# Design review: a minibinder against DNA-packaging protein

Sequence of the target, DNA-packaging protein: MAADTTTLTEKMRAALRISSTSEKITEEINDCIAACKMDLQDVGVKKLDETDALIIRAITLYCKAEFGYSDKSEQFWKSYECLKTHLSLSSEYTGGETPDSTDDEVNEEDIKNLFG

Sequence of the starting binder: SEEERARRIVRRMIEVLKELVSGRPRGRYLRENLDEYVSIFREGAEVYDNPEVRAMLNLLAERGEEAKRGSLAKLFEALRLVKKLVRRKRRAQ

A model of the two together, with the target as the first chain:
Amino acid sequence: MAADTTTLTEKMRAALRISSTSEKITEEINDCIAACKMDLQDVGVKKLDETDALIIRAITLYCKAEFGYSDKSEQFWKSYECLKTHLSLSSEYTGGETPDSTDDEVNEEDIKNLFG
Amino acid sequence: SEEERARRIVRRMIEVLKELVSGRPRGRYLRENLDEYVSIFREGAEVYDNPEVRAMLNLLAERGEEAKRGSLAKLFEALRLVKKLVRRKRRAQ
């Protein structure tokens, strides 16, 4: 069997159906990848291997929802949120740690309180 | 007045931080507005006397400036720290 040597960035370019190899487009793809990883870390996901099938799928859904030109953006977000929830509940991906956050979204009063 | 200017800076800074730390991270959107965000963090750091607040804002500005020439990852890390601080303060109430 041939080893998969395709980088995550190249996989995302293909998934987004982007033919351009410009540095700006590549930067935007990498920004989407970084944003997704941060979002997963926020809910306790520690296993972020770029070769892991579920991590690749999560990043693909995120990138399609955020970056792509598709009218299916809401469907991709729904799929991403479902997968993120599953990962956050899996000891394989979290190491069994409970995230120190709740699901409550940060609001304006929270920010005001931080500044005193 | 200088007081009125400081209030405008603080109000805009609160709006920006809420936007950046609530909901899903928006890498493309963050990149598109990066210059404005760095400027707001720097202005906020000049307005506030609290050294812990100033250190946080200077960190955000530094990571944002670095991101102009590279990855957003370190800026995302700094924003995640802000989220953690907010959540810890919420739990203490």

Every structure and binding outcome here is predicted by computation, and none is measured.

## 1. Q93->F

With Q93->F, the binder is expected to bind about as tightly as the starting design, which remains the parent. Q93, the binder's last residue, only grazes target N113, and phenylalanine finds no lasting partner. The added hydrophobic surface apparently has nothing to cover.

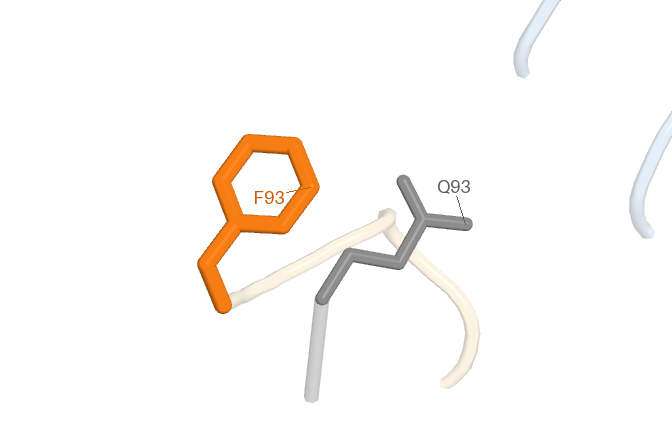
Q93->F, with the old binder laid onto the new pose, has the old side chain in gray and the new in orange, while target residues, blue in close-ups, are too distant to appear. Here and below, any dashes link polar atoms that lie close in one sampled model; the text follows the consensus of the predictions, so the two can differ.

## 2. R24->F

The R24->F variant, set against the parent, is a weaker predicted binder and is dropped. Binder R24 sits in the loop after helix 1, lying against target W77 and forming a salt bridge with target E81. Phenylalanine cannot be placed reliably, so the lost charge pair is a plausible cause with no new contacts to confirm it.

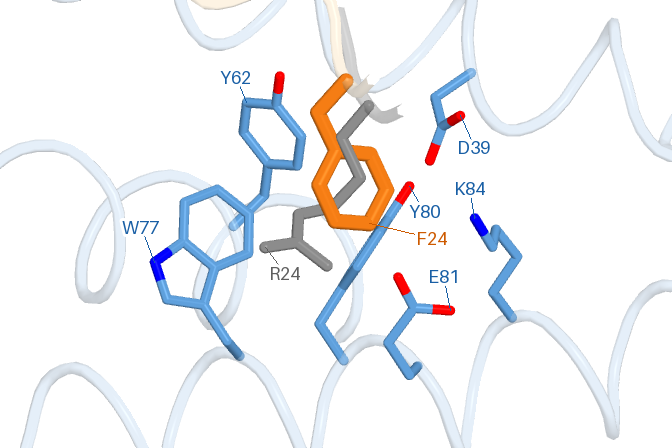
R24->F is shown with target D39, Y62, W77, Y80, E81 and K84.

## 3. R24->Y

In the R24->Y variant, the modelled interaction with the target is weakened, and the parent stays. Tyrosine touches target W77 and S73 but gives up the salt bridge to E81. The pose shifts: binder I14 reaches target E108, while binder G23 loses its backbone hydrogen bond to target E105 and binder P25 leaves target A35 and D39. An aromatic contact alone seems unable to hold the loop in place.

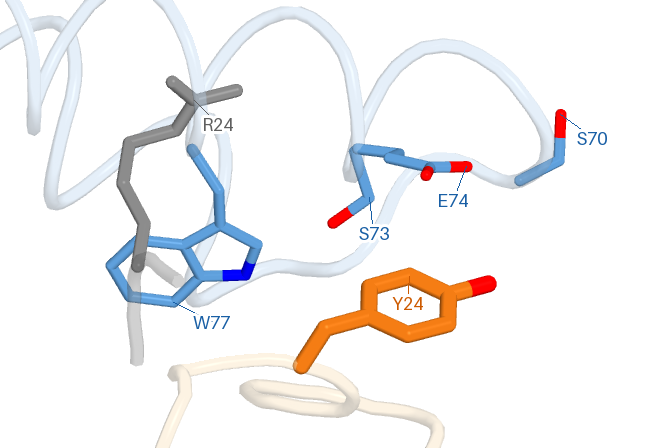
R24->Y, with the old binder laid onto the new pose, is shown with target S70, S73, E74 and W77.

## 4. R31->E

After R31->E, the binder is predicted to bind far more loosely, and the substitution is discarded. R31, on binder helix 2, forms salt bridges with target E27 and D31. The variant has no dependable placement, but glutamate would face those carboxylates with a like charge, so repulsion is the natural inference.

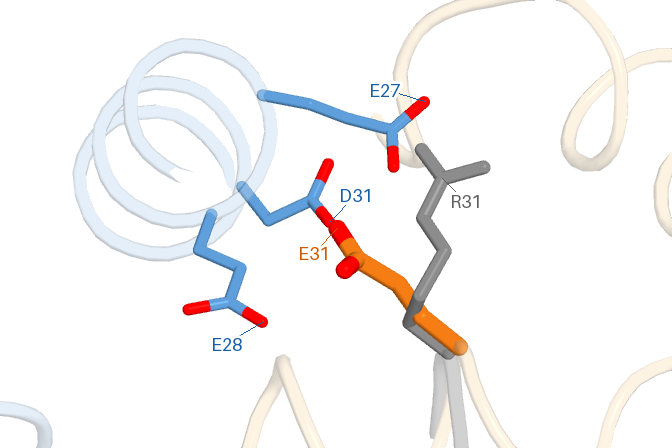
R31->E, laid onto the parent's pose, is shown with target E27, E28 and D31.

## 5. R31->K

With R31->K, the binder is expected to bind less tightly, so arginine stays. Lysine keeps the salt bridges to target E27 and D31, and binder L72 gains a backbone hydrogen bond to target D31, but arginine's close packing against E27 disappears. Positive charge may be only part of the requirement, with the broad guanidinium group fitting this patch better than an amine.

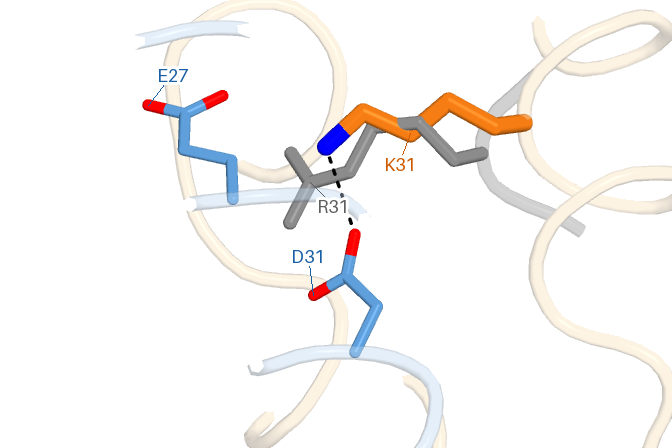
R31->K is shown beside target E27 and D31.

## 6. S22->G

The S22->G variant is predicted to be roughly equivalent to the parent and is not adopted. Binder loop residue S22 rests against target V106, whereas glycine only brushes V106 and E105. The hydrogen bond from binder G23 to target E105 and the contact of binder I14 with target F115 also go, which suggests that neither is essential here.

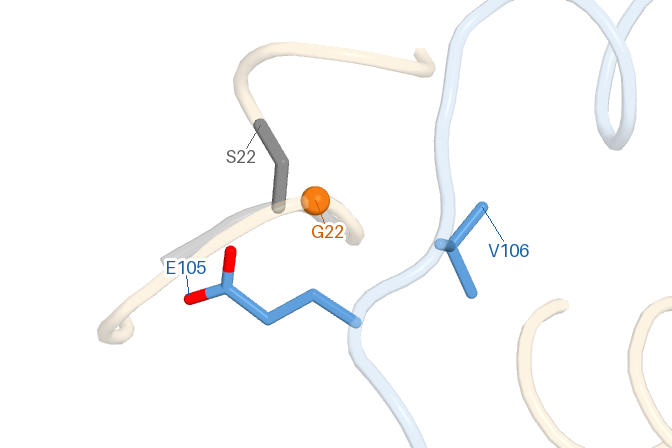
S22->G is shown beside target E105 and V106.

## 7. R88->E

In the R88->E variant, the computed interaction is essentially preserved, and the parent is unchanged. Neither side chain at this position on binder helix 4 engages the target consistently, and elsewhere binder I14 trades target F115 for E108. Unlike the charge reversal in round 4, this one breaks no salt bridge, which may be why it is tolerated.

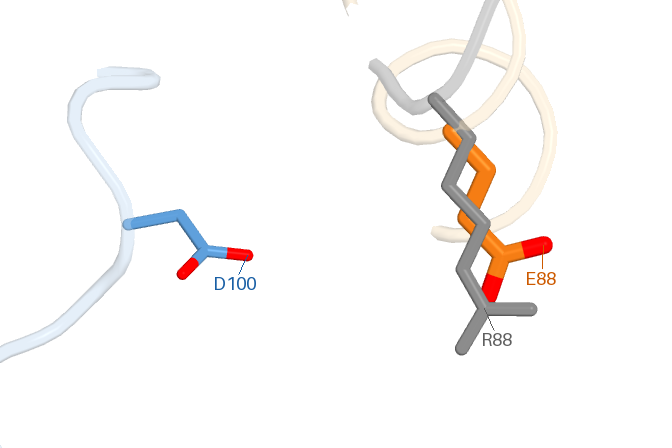
R88->E is shown with target D100.

## 8. V10->K/V21->L

After V10->K/V21->L, the binder is predicted to bind more tightly, and this variant becomes the parent. Both substitutions lie on binder helix 1. Position 10 has no persistent target contact before or after, while L21 meets target V106 as valine does.

Nearby, binder V82 gains target F115 and binder K83 gains target V106. Binder I14 moves from target F115 to E108, and binder K89 loses its hydrogen bond to the backbone of target N113. The longer leucine may reseat the target's C-terminal segment against the helices, but neither substitution is tested alone, so the gain belongs to the pair.

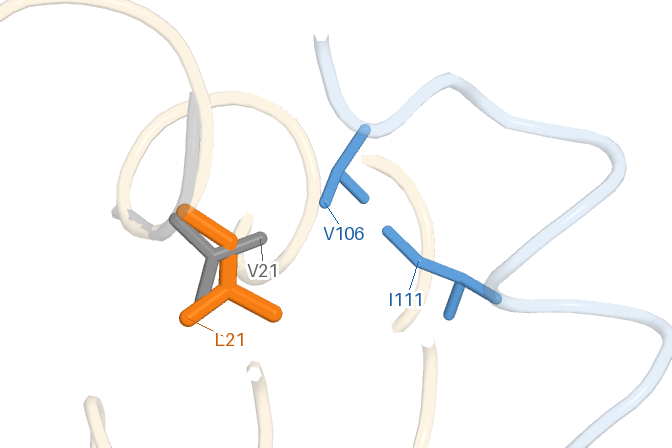
V21->L is shown with target V106 and I111.

## 9. R24->L

With R24->L, the binder is expected to bind far less tightly, and the parent is kept. Leucine still touches target W77 but cannot pair with E81. Binder K18, G23 and P25 also lose their respective contacts with target E108, E105 and A35. As with tyrosine, covering W77 appears to be a poor exchange for arginine's charge and reach.

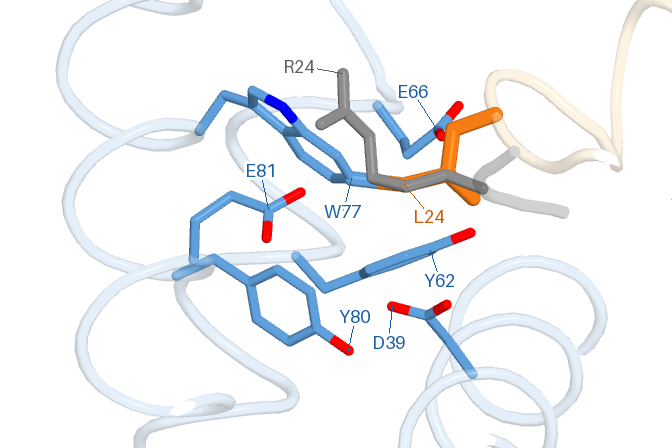
R24->L is shown with target D39, Y62, E66, W77, Y80 and E81.

## 10. K18->R/F76->Q

The K18->R/F76->Q variant, set against the parent, is a much weaker predicted binder and is dropped. In the parent, K18 on helix 1 touches target E108, and F76 on helix 4 covers target A34, A35 and M38. Neither new residue can be located with confidence. Putting a polar amide over that nonpolar patch is the more suspicious change, although the round cannot separate it from the conservative one at position 18.

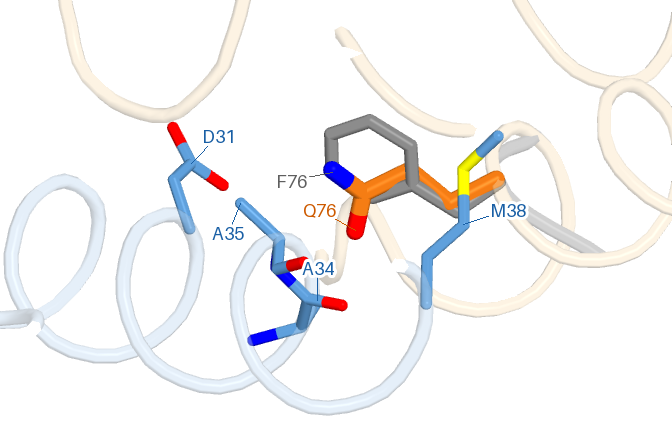
F76->Q, laid onto the parent's pose, is shown with target D31, A34, A35 and M38.

## 11. R26->S

In the R26->S variant, the predicted interaction is greatly strengthened, making it the new parent. Binder loop residue R26 forms a salt bridge with target E66 in the starting design, but only skims it in the round 8 parent. Serine makes a hydrogen bond to E66, and binder R24 gains contacts with target Y62 and Y80.

A short hydrogen-bond donor probably suits this gap better than a long, flexible cation and lets the neighbouring arginine settle among the aromatic rings. An acidic target residue does not always call for a basic partner.

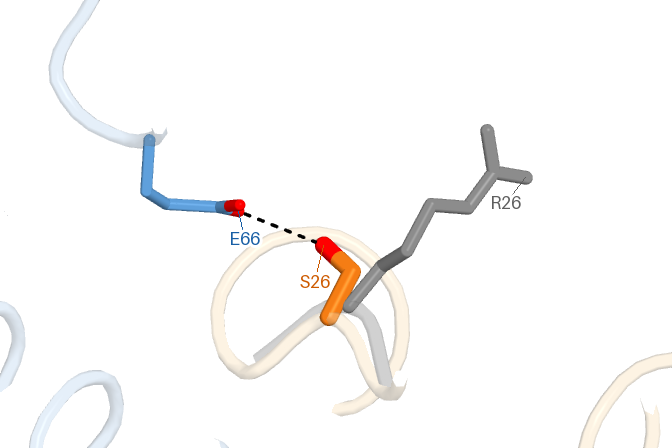
R26->S is shown beside target E66.

## 12. M56->Y

After M56->Y, the binder is predicted to bind much as before, so methionine is retained. Both residues, on binder helix 3, lie against target L114. Binder R87 gains target S101, while binder L21 and R24 lose target V106 and Y62, respectively. The site seems to accommodate a ring without rewarding it.

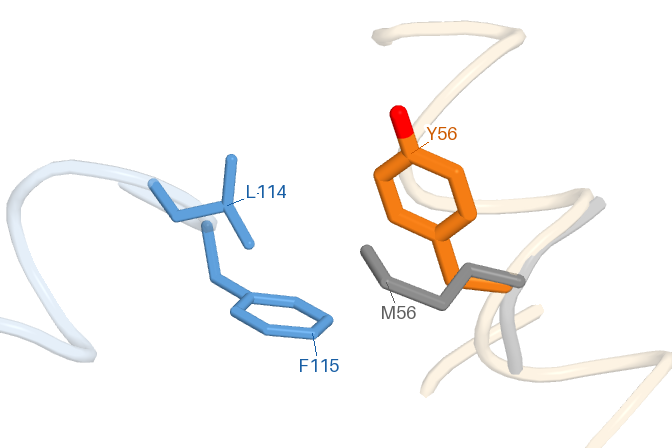
M56->Y is shown with target L114 and F115.

## 13. R80->L

With R80->L, the binder is expected to bind more tightly, and the substitution is carried forward. R80, on binder helix 4, contacts target M38 and Q41 and donates a hydrogen bond to the Q41 backbone. Leucine gives up that bond, keeps both neighbours and adds target D42. A compact nonpolar side chain plausibly fits beside M38 without the cost of stripping water from a charge.

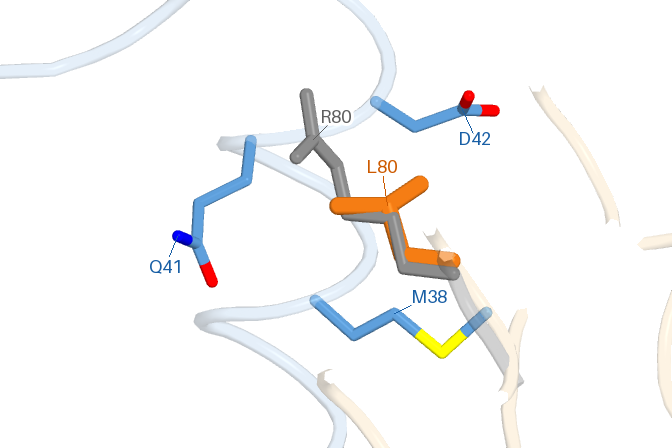
R80->L is shown with target M38, Q41 and D42.

## 14. R24->F

The R24->F variant, set against the current parent, is predicted to be a far weaker binder and is rejected. Binder R24 now lies against target Y62, W77 and Y80 while pairing with E81. Phenylalanine abandons all of these for target D42, and binder P25 comes away from target A35, M38 and D39. The penalty is larger than in round 2, perhaps because the better-seated loop has more to lose.

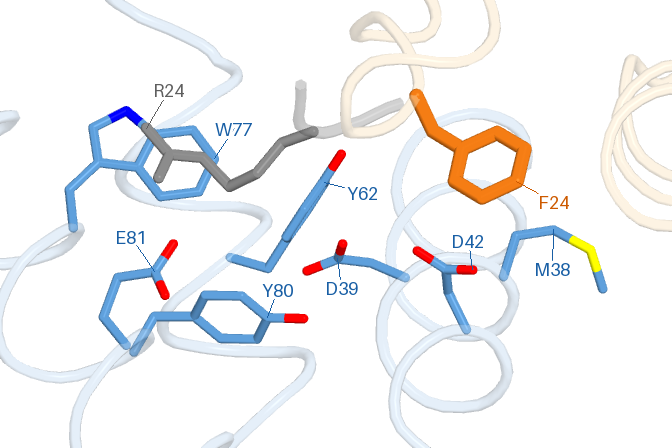
R24->F is shown with target M38, D39, D42, Y62, W77, Y80 and E81.

## 15. S22->T/F76->Y

In the S22->T/F76->Y variant, the modelled interaction is weakened, and neither substitution is kept. The parent's S22 hydrogen-bonds to the backbone of target V106, whereas threonine merely rests against that residue. Binder Y76 covers target A34, A35 and M38 as phenylalanine does, but brings a hydroxyl to a nonpolar patch.

Binder G23, R24 and P25 lose their respective contacts with target E105, Y80 and A35. Gains elsewhere, including a salt bridge from binder K18 to target E108, apparently do not compensate. Either substitution could be responsible.

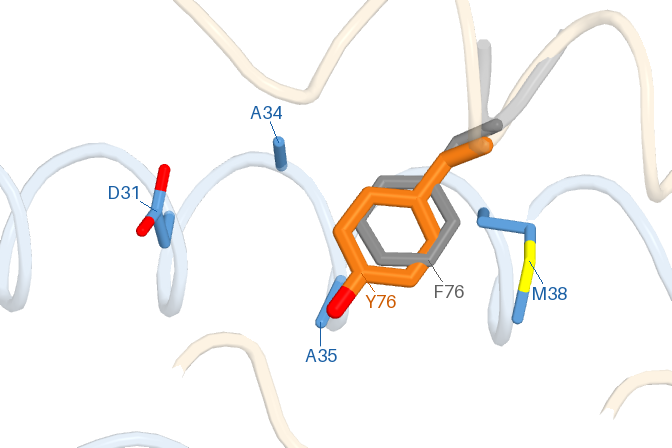
F76->Y is shown with target D31, A34, A35 and M38.

## 16. S26->G

After S26->G, the binder is predicted to bind far more loosely, so serine stays. Glycine cannot make the side-chain hydrogen bond to target E66 and hardly reaches it, and binder R24 loses target Y80. The benefit in round 11 therefore seems to involve more than removing arginine's bulk. The hydroxyl probably matters, and glycine may also leave the loop too flexible.

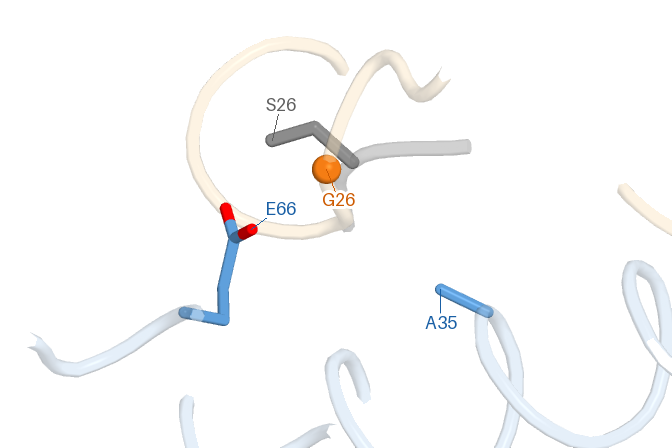
S26->G is shown with target A35 and E66.

## 17. L80->H

With L80->H, the binder is expected to bind much less tightly, and the parent stands. Histidine touches target M38, Q41 and D42 as leucine does and adds a hydrogen bond to D42, while binder R90 loses its packing against target D110. These contacts do not explain so large a drop. One possibility is that partly burying the polar ring costs more than its hydrogen bond returns.

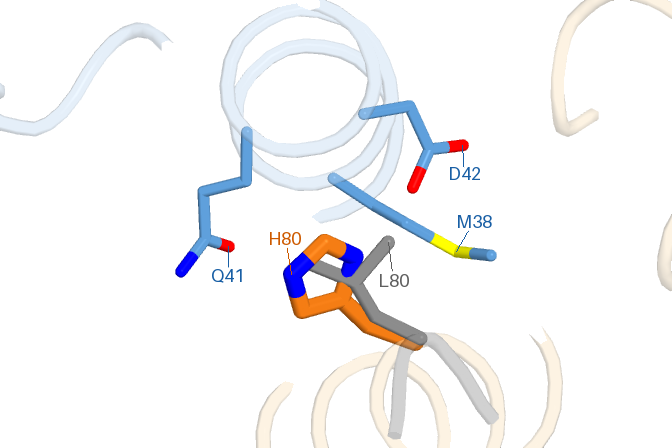
L80->H is shown with target M38, Q41 and D42.

## 18. L80->Y

The L80->Y variant is a weaker predicted binder than the parent and is set aside. Tyrosine keeps target M38, Q41 and D42 as neighbours and restores the hydrogen bond to the Q41 backbone, and binder Q93 gains one to target N113. Arginine, histidine and tyrosine all form hydrogen bonds from binder position 80, yet all trail leucine, suggesting that aliphatic fit matters more here.

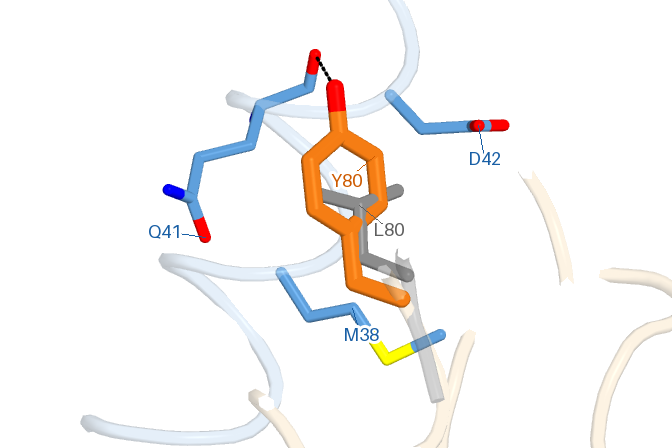
L80->Y is shown with target M38, Q41 and D42.

## 19. I14->N/L57->W

In the I14->N/L57->W variant, the computed interaction is weakened, and the parent is retained. I14, on binder helix 1, spans target E108, I111 and K112, while asparagine reaches only I111. On binder helix 3, W57 keeps leucine's contact with target F115. Binder M13 loses that same target residue, and binder R87 picks up target D103. Lost nonpolar surface at position 14 or crowding by tryptophan could each account for the result.

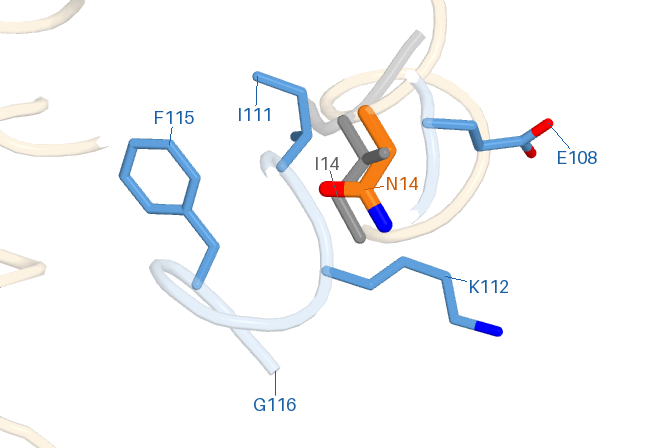
I14->N is shown with target E108, I111, K112, F115 and G116.

## The final design and what the target wants

The best design is the parent established in round 13. It carries V10->K/V21->L/R26->S/R80->L and is predicted to bind far more tightly than the starting binder, with a confidently modelled interface.

Final sequence: SEEERARRIKRRMIEVLKELLSGRPSGRYLRENLDEYVSIFREGAEVYDNPEVRAMLNLLAERGEEAKRGSLAKLFEALLLVKKLVRRKRRAQ

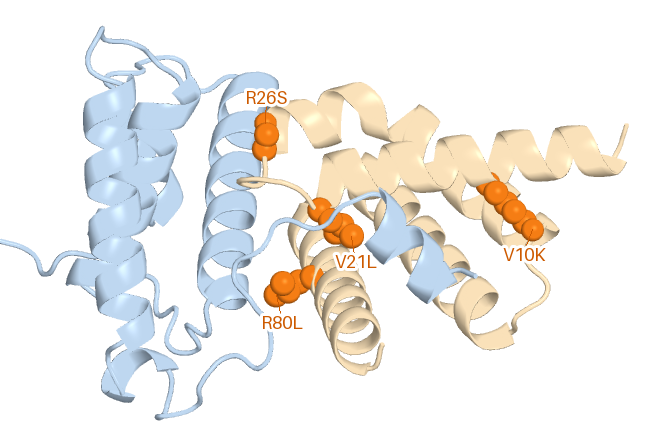
The whole final complex is shown with the target in pale blue, the binder in pale orange and the side chains that differ from the start as orange spheres.

The predictions favor a closely fitted loop after binder helix 1. Binder position 24 calls for arginine, which lies against target Y62, W77 and Y80 and pairs with E81, and position 26 does best with serine, hydrogen-bonded to target E66. On helix 2, arginine is preferred at position 31, facing target E27 and D31. On helix 4, nonpolar F76 and L80 are favored around target M38, although the evidence for F76 comes only from paired substitutions.

Target V106, I111, L114 and F115 meet a largely hydrophobic binder surface that includes M13, I14, L17, L21, M56, L57 and V86. Binder K83, R87, R90 and R91 add salt bridges to target D42, D100 and D110. Most of these positions are untested individually, so their importance is inferred from the modelled structure.

The predictions argue against aromatic or aliphatic replacements for binder R24, glycine at position 26, glutamate or even lysine at 31, and polar rings at 80. The single substitutions at 22, 56, 88 and 93 make little difference. Overall, the predictions favor charge where it meets a well-placed partner and nonpolar packing around target M38, even at the price of a hydrogen bond.